# Mutating a nanobody against a Shinella oryzae RbsD/FucU family protein

The surface this nanobody covers is made of two helical stretches and the loops next to them, where charged and polar side chains mix with nonpolar ones. The target is an RbsD/FucU family protein from Shinella oryzae. All structures and outcomes here come from a structural model, so they are likely but untested predictions.

Target sequence: MLIGIDPILTADLLHALKSMGHNDTIVIADRNFPASSLARRYLPLSGVDAPRVARAILSVMPLDEGPSPASAMTTAAADGRNAVTKELEQVVGQPLSLLTPPDFYAEATKAYMIVQSGEPRFYGNLILRKGVLPPQ

Starting nanobody: EVQLVESGGGLVQAGGSLRLSCAASGSTSDSLSWRWYRQAPGKQRELVASINFVDNTYYVDSVKGRFTISRDNAENTLYLQMNSLKPEDTAVYYCWDIDTEDPDIEYWGQGTQVTVSS

Structure prediction before any mutation:
Amino acid sequence: MLIGIDPILTADLLHALKSMGHNDTIVIADRNFPASSLARRYLPLSGVDAPRVARAILSVMPLDEGPSPASAMTTAAADGRNAVTKELEQVVGQPLSLLTPPDFYAEATKAYMIVQSGEPRFYGNLILRKGVLPPQ
Amino acid sequence: EVQLVESGGGLVQAGGSLRLSCAASGSTSDSLSWRWYRQAPGKQRELVASINFVDNTYYVDSVKGRFTISRDNAENTLYLQMNSLKPEDTAVYYCWDIDTEDPDIEYWGQGTQVTVSS
């Protein structure tokens, strides 16, 4: 256990987040997502839902300041969002780019890691792009 | 239930500054983002700035470098420091939050008018 570090940030997840460079991405996927087959690096976290994983990651990882640093999977709803999409947007704190499932899968294959959460809701998938820490 | 009350609006000349405050009462979501929106006459309400649970901030391009969002968790207050104000910043400014348990439930303040004269 580490002081000031969210307990769901495992040693493997912390290692991945520290190893990622500027513009590398990480995917947080729902339980049905084909994470193991698409991932360059696969990490299961089945005990937590996707918004909870997103909060943990964002407590330590800066988001990119360029356009569209966070993307979600489009749903069948009129605005392309459902309850989990809205929760993910609130955790991220800015509008999410919506990707169709094929486009999301294509971006997921480029990600540094895919974290498969226990999220039971459909379309509960998020891509985050790592930013930089400014000079101090 | 959350109540949000904005204050600090007014009339200011172009190039001037204002500081808006939003006082929250009731249970607020300190784990999610707080936001400032604005609505100019005849336009749709638009996002201006947000601050998330770890104080990461987001600004729309038209206000970057001029506006600063901040919060004081001890006083349950959200701030918007607005510098180098322009006539196009004229709008009613609203703070916004969501329910801690249901993100489909949104809370809006009544708004505070900001008018920037040329």

Residues are numbered sequentially along each chain, without an antibody numbering scheme. At the start, the binder's CDR1 meets target R55, Q90 and V91. CDR2 reaches target R55, L58 and S59 in one helix and the G93 to P95 loop, while CDR3 lies against target K86, E87 and Q90 in the other helix. Each round mutates the current lead, the best design so far.

## Round 1: R35Q/Y58F

With R35Q/Y58F, predicted binding comes out about equal to that of the starting design. In CDR1, R35 hydrogen-bonds to target Q90, whereas Q35 finds no lasting partner. In CDR2, F58 rests against target Q94 and P95 just as Y58 does. Both the R35 hydrogen bond and the tyrosine hydroxyl appear dispensable here, although the two mutations could offset each other. The starting design remains the current lead.

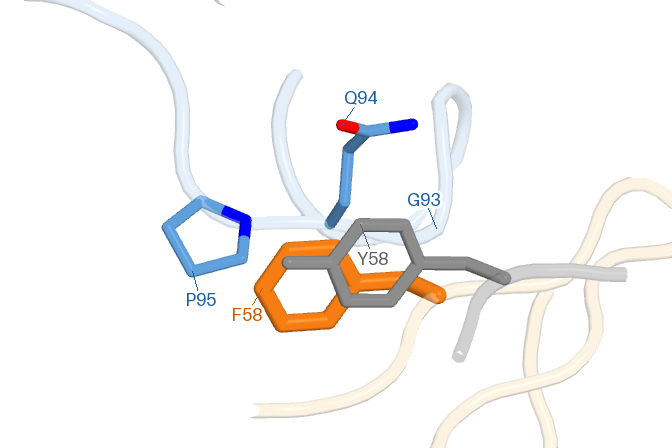
Y58F beside target G93, Q94 and P95, with the old side chain in gray, the new one in orange and target residues in blue. Dashes in these pictures mark polar contacts in a single prediction; some don't hold up in repeat predictions, and the text doesn't count them.

## Round 2: P103I

The predicted effect of P103I on target engagement is a large improvement over the current lead. At this CDR3 position, proline touches only target E87, while isoleucine also reaches A83 and K86. Lysine and glutamate have nonpolar stems beneath their charged tips, and a branched hydrocarbon side chain can plausibly cover these together with the neighboring alanine. P103I is carried forward.

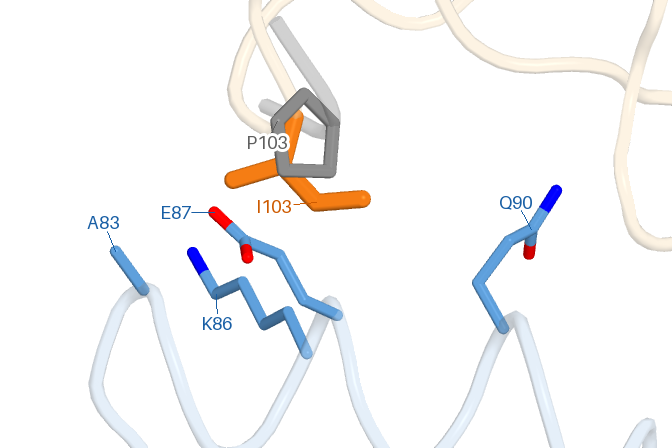
P103I with target A83, K86, E87 and Q90.

## Round 3: N56R/T57K

Introduce N56R/T57K and the model gives an improvement in binding. Neither original CDR2 residue holds a steady contact with the target. R56 now forms a salt bridge with target E65, hydrogen-bonds to Q94 and to the backbone of L63 and D64, and lies against L63. Arginine's long reach and positive, hydrogen-donating tip suit this acidic loop.

K57 stays out of steady contact, and the backbone of binder S33 loses its hydrogen bond to target Q90. The contacts point to R56 as the source of the gain, but neither mutation is tested alone. Both join the current lead.

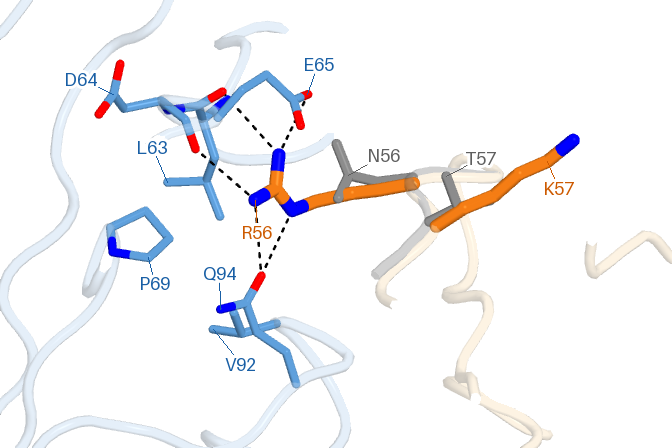
N56R/T57K near target L63, D64, E65 and Q94.

## Round 4: N52W/I103G

With N52W/I103G introduced, the computed affinity falls sharply. In the current lead, N52 of CDR2 sits against target V92 and hydrogen-bonds to the backbone of V91 and V92, while I103 covers target A83, K86, E87 and Q90. The model cannot place the variant reliably, so its contacts are unknown. Tryptophan may be too bulky for the asparagine's place, and glycine has no side chain to cover the helix. Either could be responsible, and neither is kept.

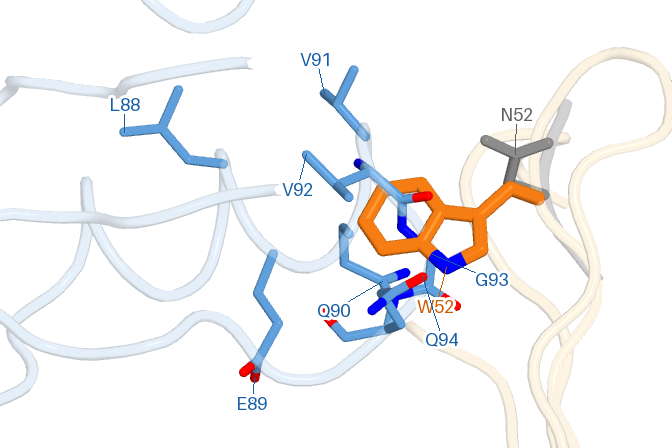
N52W near target V91, V92 and G93, with the variant laid onto the earlier design's pose.

## Round 5: V54I

Predicted affinity for the V54I variant goes down steeply. Valine and isoleucine at this CDR2 position both merely graze target L58 and S59, so the residue's own contacts do not explain the drop. Its neighbors do change: binder N52 no longer rests against target V92, F53 leaves target L58, and R56 loses its hydrogen bond to the target L63 backbone. The extra carbon may nudge the whole loop out of position. V54 stays.

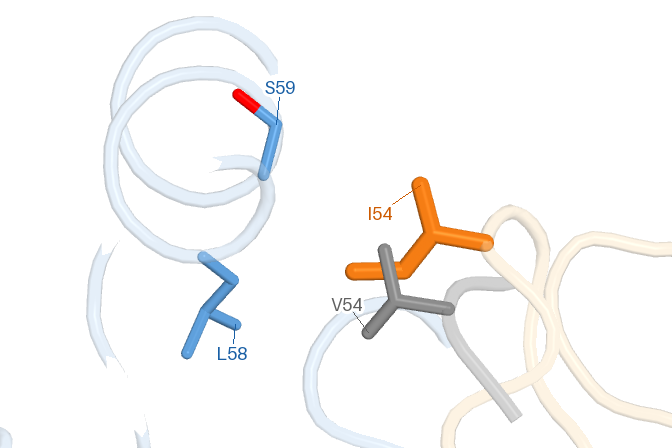
V54I beside target L58 and S59.

## Round 6: Y58V

With Y58V, modelled binding comes out much weaker than for the current lead. The tyrosine spans target Q94 and P95, but valine reaches only Q94. Binder framework residue L47 also loses touch with target P95, and binder R35 loses the salt bridge it makes with target E89 in the current lead. Aromatic rings stack well against proline, and since phenylalanine preserves these contacts in round 1, the ring is probably what matters. Y58 is retained.

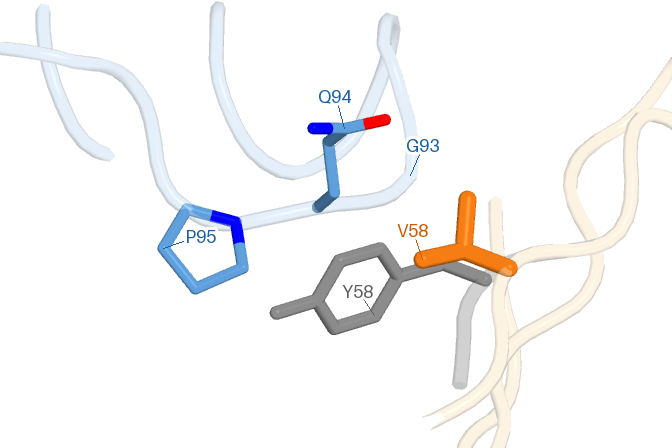
Y58V with target G93, Q94 and P95.

## Round 7: I103Q

The computed effect of I103Q is reduced target engagement. Glutamine still lies against target E87 and adds hydrogen bonds to its backbone and to Q90, but it gives up the isoleucine's contact with A83 and K86.

The interface also shifts elsewhere. Binder T100 gains a backbone hydrogen bond to target R55, while binder S33 loses hydrogen bonds to target Q90 and the bridge from binder R35 to target E89 breaks. Binder D104 moves close to the like-charged target E87. The new polar contacts apparently do not repay the lost nonpolar cover, and I103 stays.

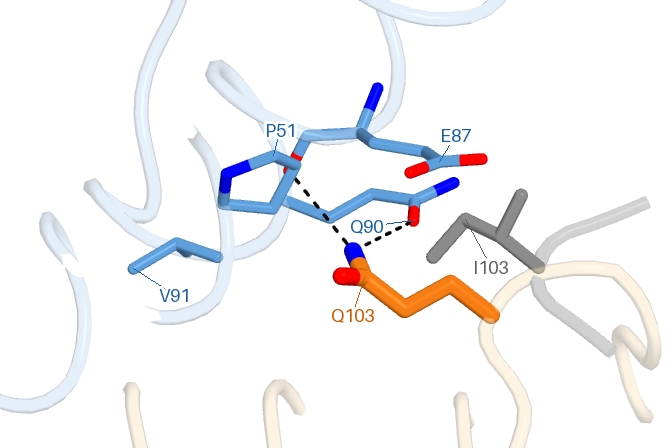
I103Q near target E87, Q90 and V91, with the old binder laid onto the new pose.

## Round 8: I98V

Introduce I98V and the prediction is an improvement in binding. Both residues at this CDR3 position lean on target Q90, so the direct contact is preserved. The difference appears at binder S33, whose backbone regains the hydrogen bond to target Q90 lost in round 3. A slightly smaller side chain may give that glutamine room to settle between CDR1 and CDR3. I98V is carried forward.

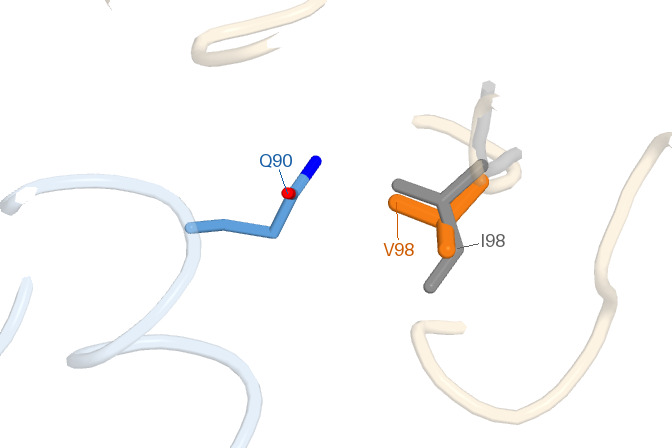
I98V beside target Q90.

## Round 9: I103A

With I103A introduced, the expected affinity falls by a wide margin. Isoleucine stretches across target A83, K86, E87 and Q90, whereas alanine touches only E87, as the original proline does. Taken with the proline and glutamine results, this suggests that position 103 needs both reach and nonpolar character. The current lead is unchanged.

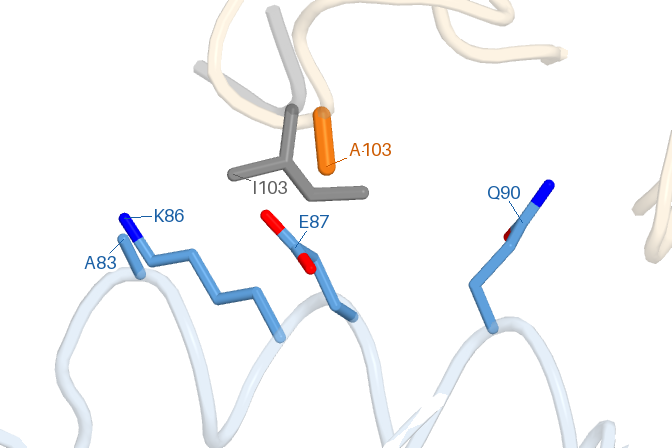
I103A with target A83, K86, E87 and Q90.

## Round 10: S33N/V54Y

Predicted affinity for the S33N/V54Y variant goes far down. In the current lead, S33 of CDR1 nestles against target Q90 and hydrogen-bonds to both its side chain and its backbone, while V54 only brushes target L58 and S59. The variant has no dependable bound arrangement to inspect. Asparagine may not fit the serine's close quarters, and tyrosine adds bulk where even isoleucine is poorly tolerated. Their effects cannot be separated, and both are dropped.

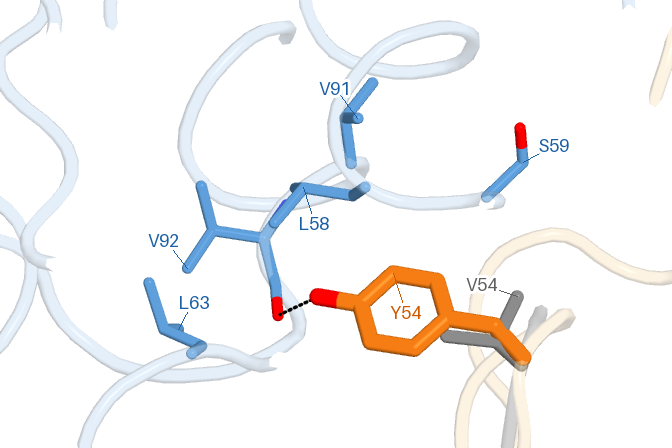
V54Y near target L58, S59 and L63.

## Round 11: S50T/N52D

With S50T/N52D, computed binding comes out far weaker than for the current lead. The original CDR2 residues both hydrogen-bond to the target backbone, S50 at G93 and N52 at V91 and V92. The variant's position on the target is uncertain, so any explanation is tentative. Aspartate cannot donate hydrogen bonds as asparagine does and would bring negative charge toward backbone oxygens, while threonine's extra methyl could crowd the loop. Neither mutation is kept.

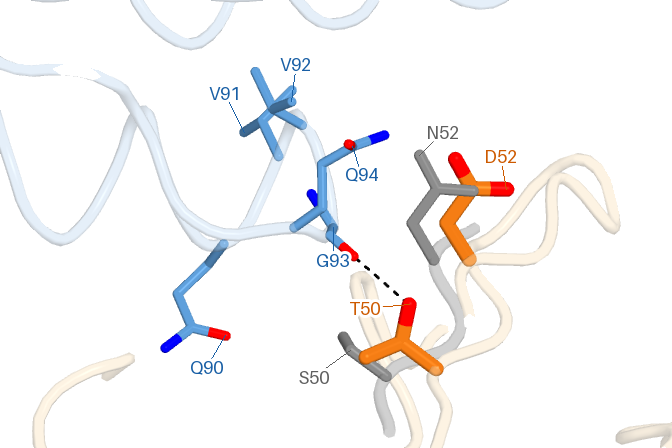
S50T/N52D with target V91, V92, G93 and Q94.

## Round 12: S31Q/Y58G

The modelled effect of S31Q/Y58G on target engagement is a large reduction. In the current lead, S31 of CDR1 makes only glancing contact with target Q90, and Y58 covers target Q94 and P95. The model does not settle on a trustworthy complex for the variant. Losing the ring is a plausible cause, given round 6, but S31Q may also contribute. The current lead stands.

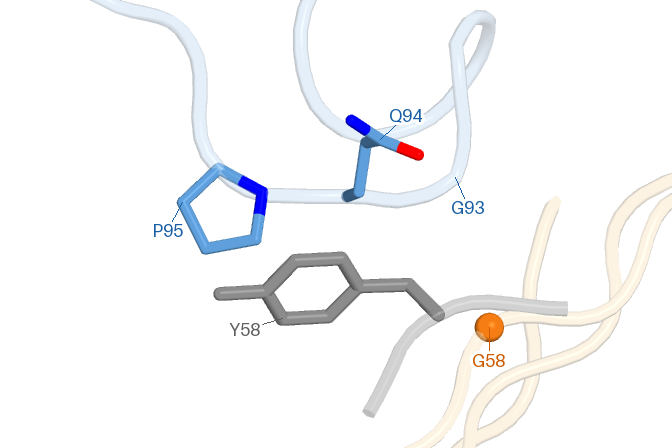
Y58G beside target G93, Q94 and P95.

## Round 13: S33F

Introduce S33F and the model predicts a steep decline in binding. Phenylalanine keeps the hydrogen bond from its own backbone to target Q90 and presses against Q90 and V91, but the serine's other hydrogen bonds to Q90 disappear. Neighboring binder L32 also loses contact with target V91. The ring seems to take over a contact that L32 already supplies, at the cost of a well-placed hydroxyl. S33 stays.

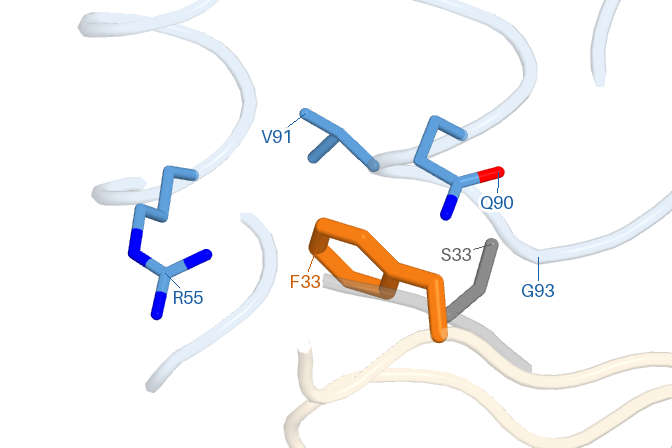
S33F with target R55, Q90, V91 and G93.

## Round 14: D104Q

With D104Q introduced, the predicted affinity falls markedly. This CDR3 aspartate forms a salt bridge with target K86, while the neutral glutamine hydrogen-bonds to target E87 instead. Binder T100 gains a backbone hydrogen bond to target R55 and binder E106 bonds to target Q90, but binder S33 loses its hydrogen bonds to Q90. The salt bridge may therefore help hold the whole binder in register. D104 is retained.

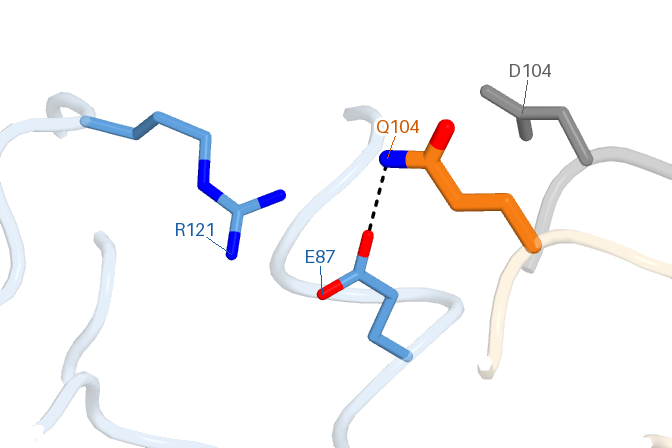
D104Q near target E87 and R121, with the old binder laid onto the new pose.

## Round 15: S33L/R56D

Expected affinity for the S33L/R56D variant goes down sharply. The current lead uses S33 to hold target Q90, and R56 to engage target L63, D64, E65 and Q94. No reliable binding geometry emerges for the variant. Leucine lacks the serine's hydroxyl, and aspartate would set a short, negative side chain opposite an acidic loop. Either change could account for the result, and both are discarded.

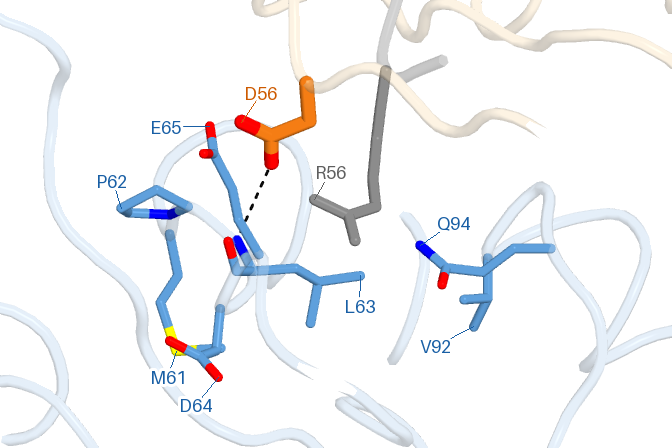
R56D near target L63, D64, E65 and Q94.

## The final design

The best design overall is the round 8 lead, which carries N56R/T57K/I98V/P103I. It is predicted to bind far better than the starting nanobody, and the model is confident about its interface.

Final sequence: EVQLVESGGGLVQAGGSLRLSCAASGSTSDSLSWRWYRQAPGKQRELVASINFVDRKYYVDSVKGRFTISRDNAENTLYLQMNSLKPEDTAVYYCWDVDTEDIDIEYWGQGTQVTVSS

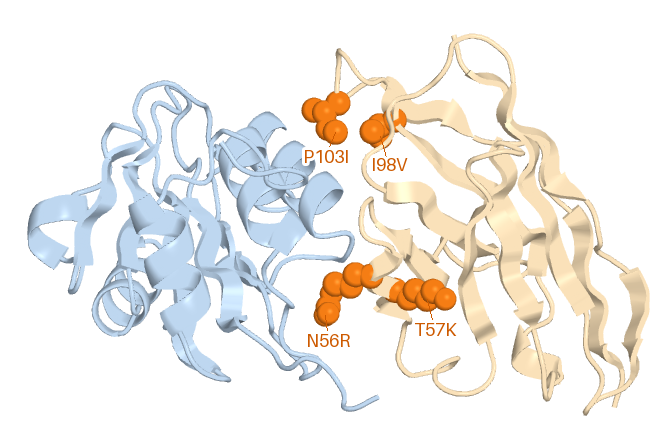
The whole final complex, with the target in pale blue, the binder in pale orange and the side chains that differ from the start as orange spheres.

## What this target wants from a binder

The predictions favor a close fit around target Q90. That means a small hydrogen-bonding serine at binder position 33, the ring of W96, and valine in preference to isoleucine at 98. Along the same target helix, they favor a sizeable nonpolar residue such as isoleucine at binder 103 and a negative charge at 104 to pair with target K86.

In CDR2, they favor an aromatic ring at 58 over target Q94 and P95, supported by framework L47, and valine at 54. Arginine at 56 suits the target's acidic loop, while S50 and N52 hydrogen-bond to the target backbone, though these positions are only tested in paired mutations. Binder L32 and F53 add nonpolar contact around target R55 and V91. Binder R35 pairs with target E89, but may be less important given round 1.

The predictions argue against adding bulk at binder 33 or 54, removing the ring at 58, placing a short or polar residue at 103, and neutralizing 104. Even a single added carbon can disturb neighboring contacts, and new hydrogen bonds are of little use if they displace the existing ones around target Q90.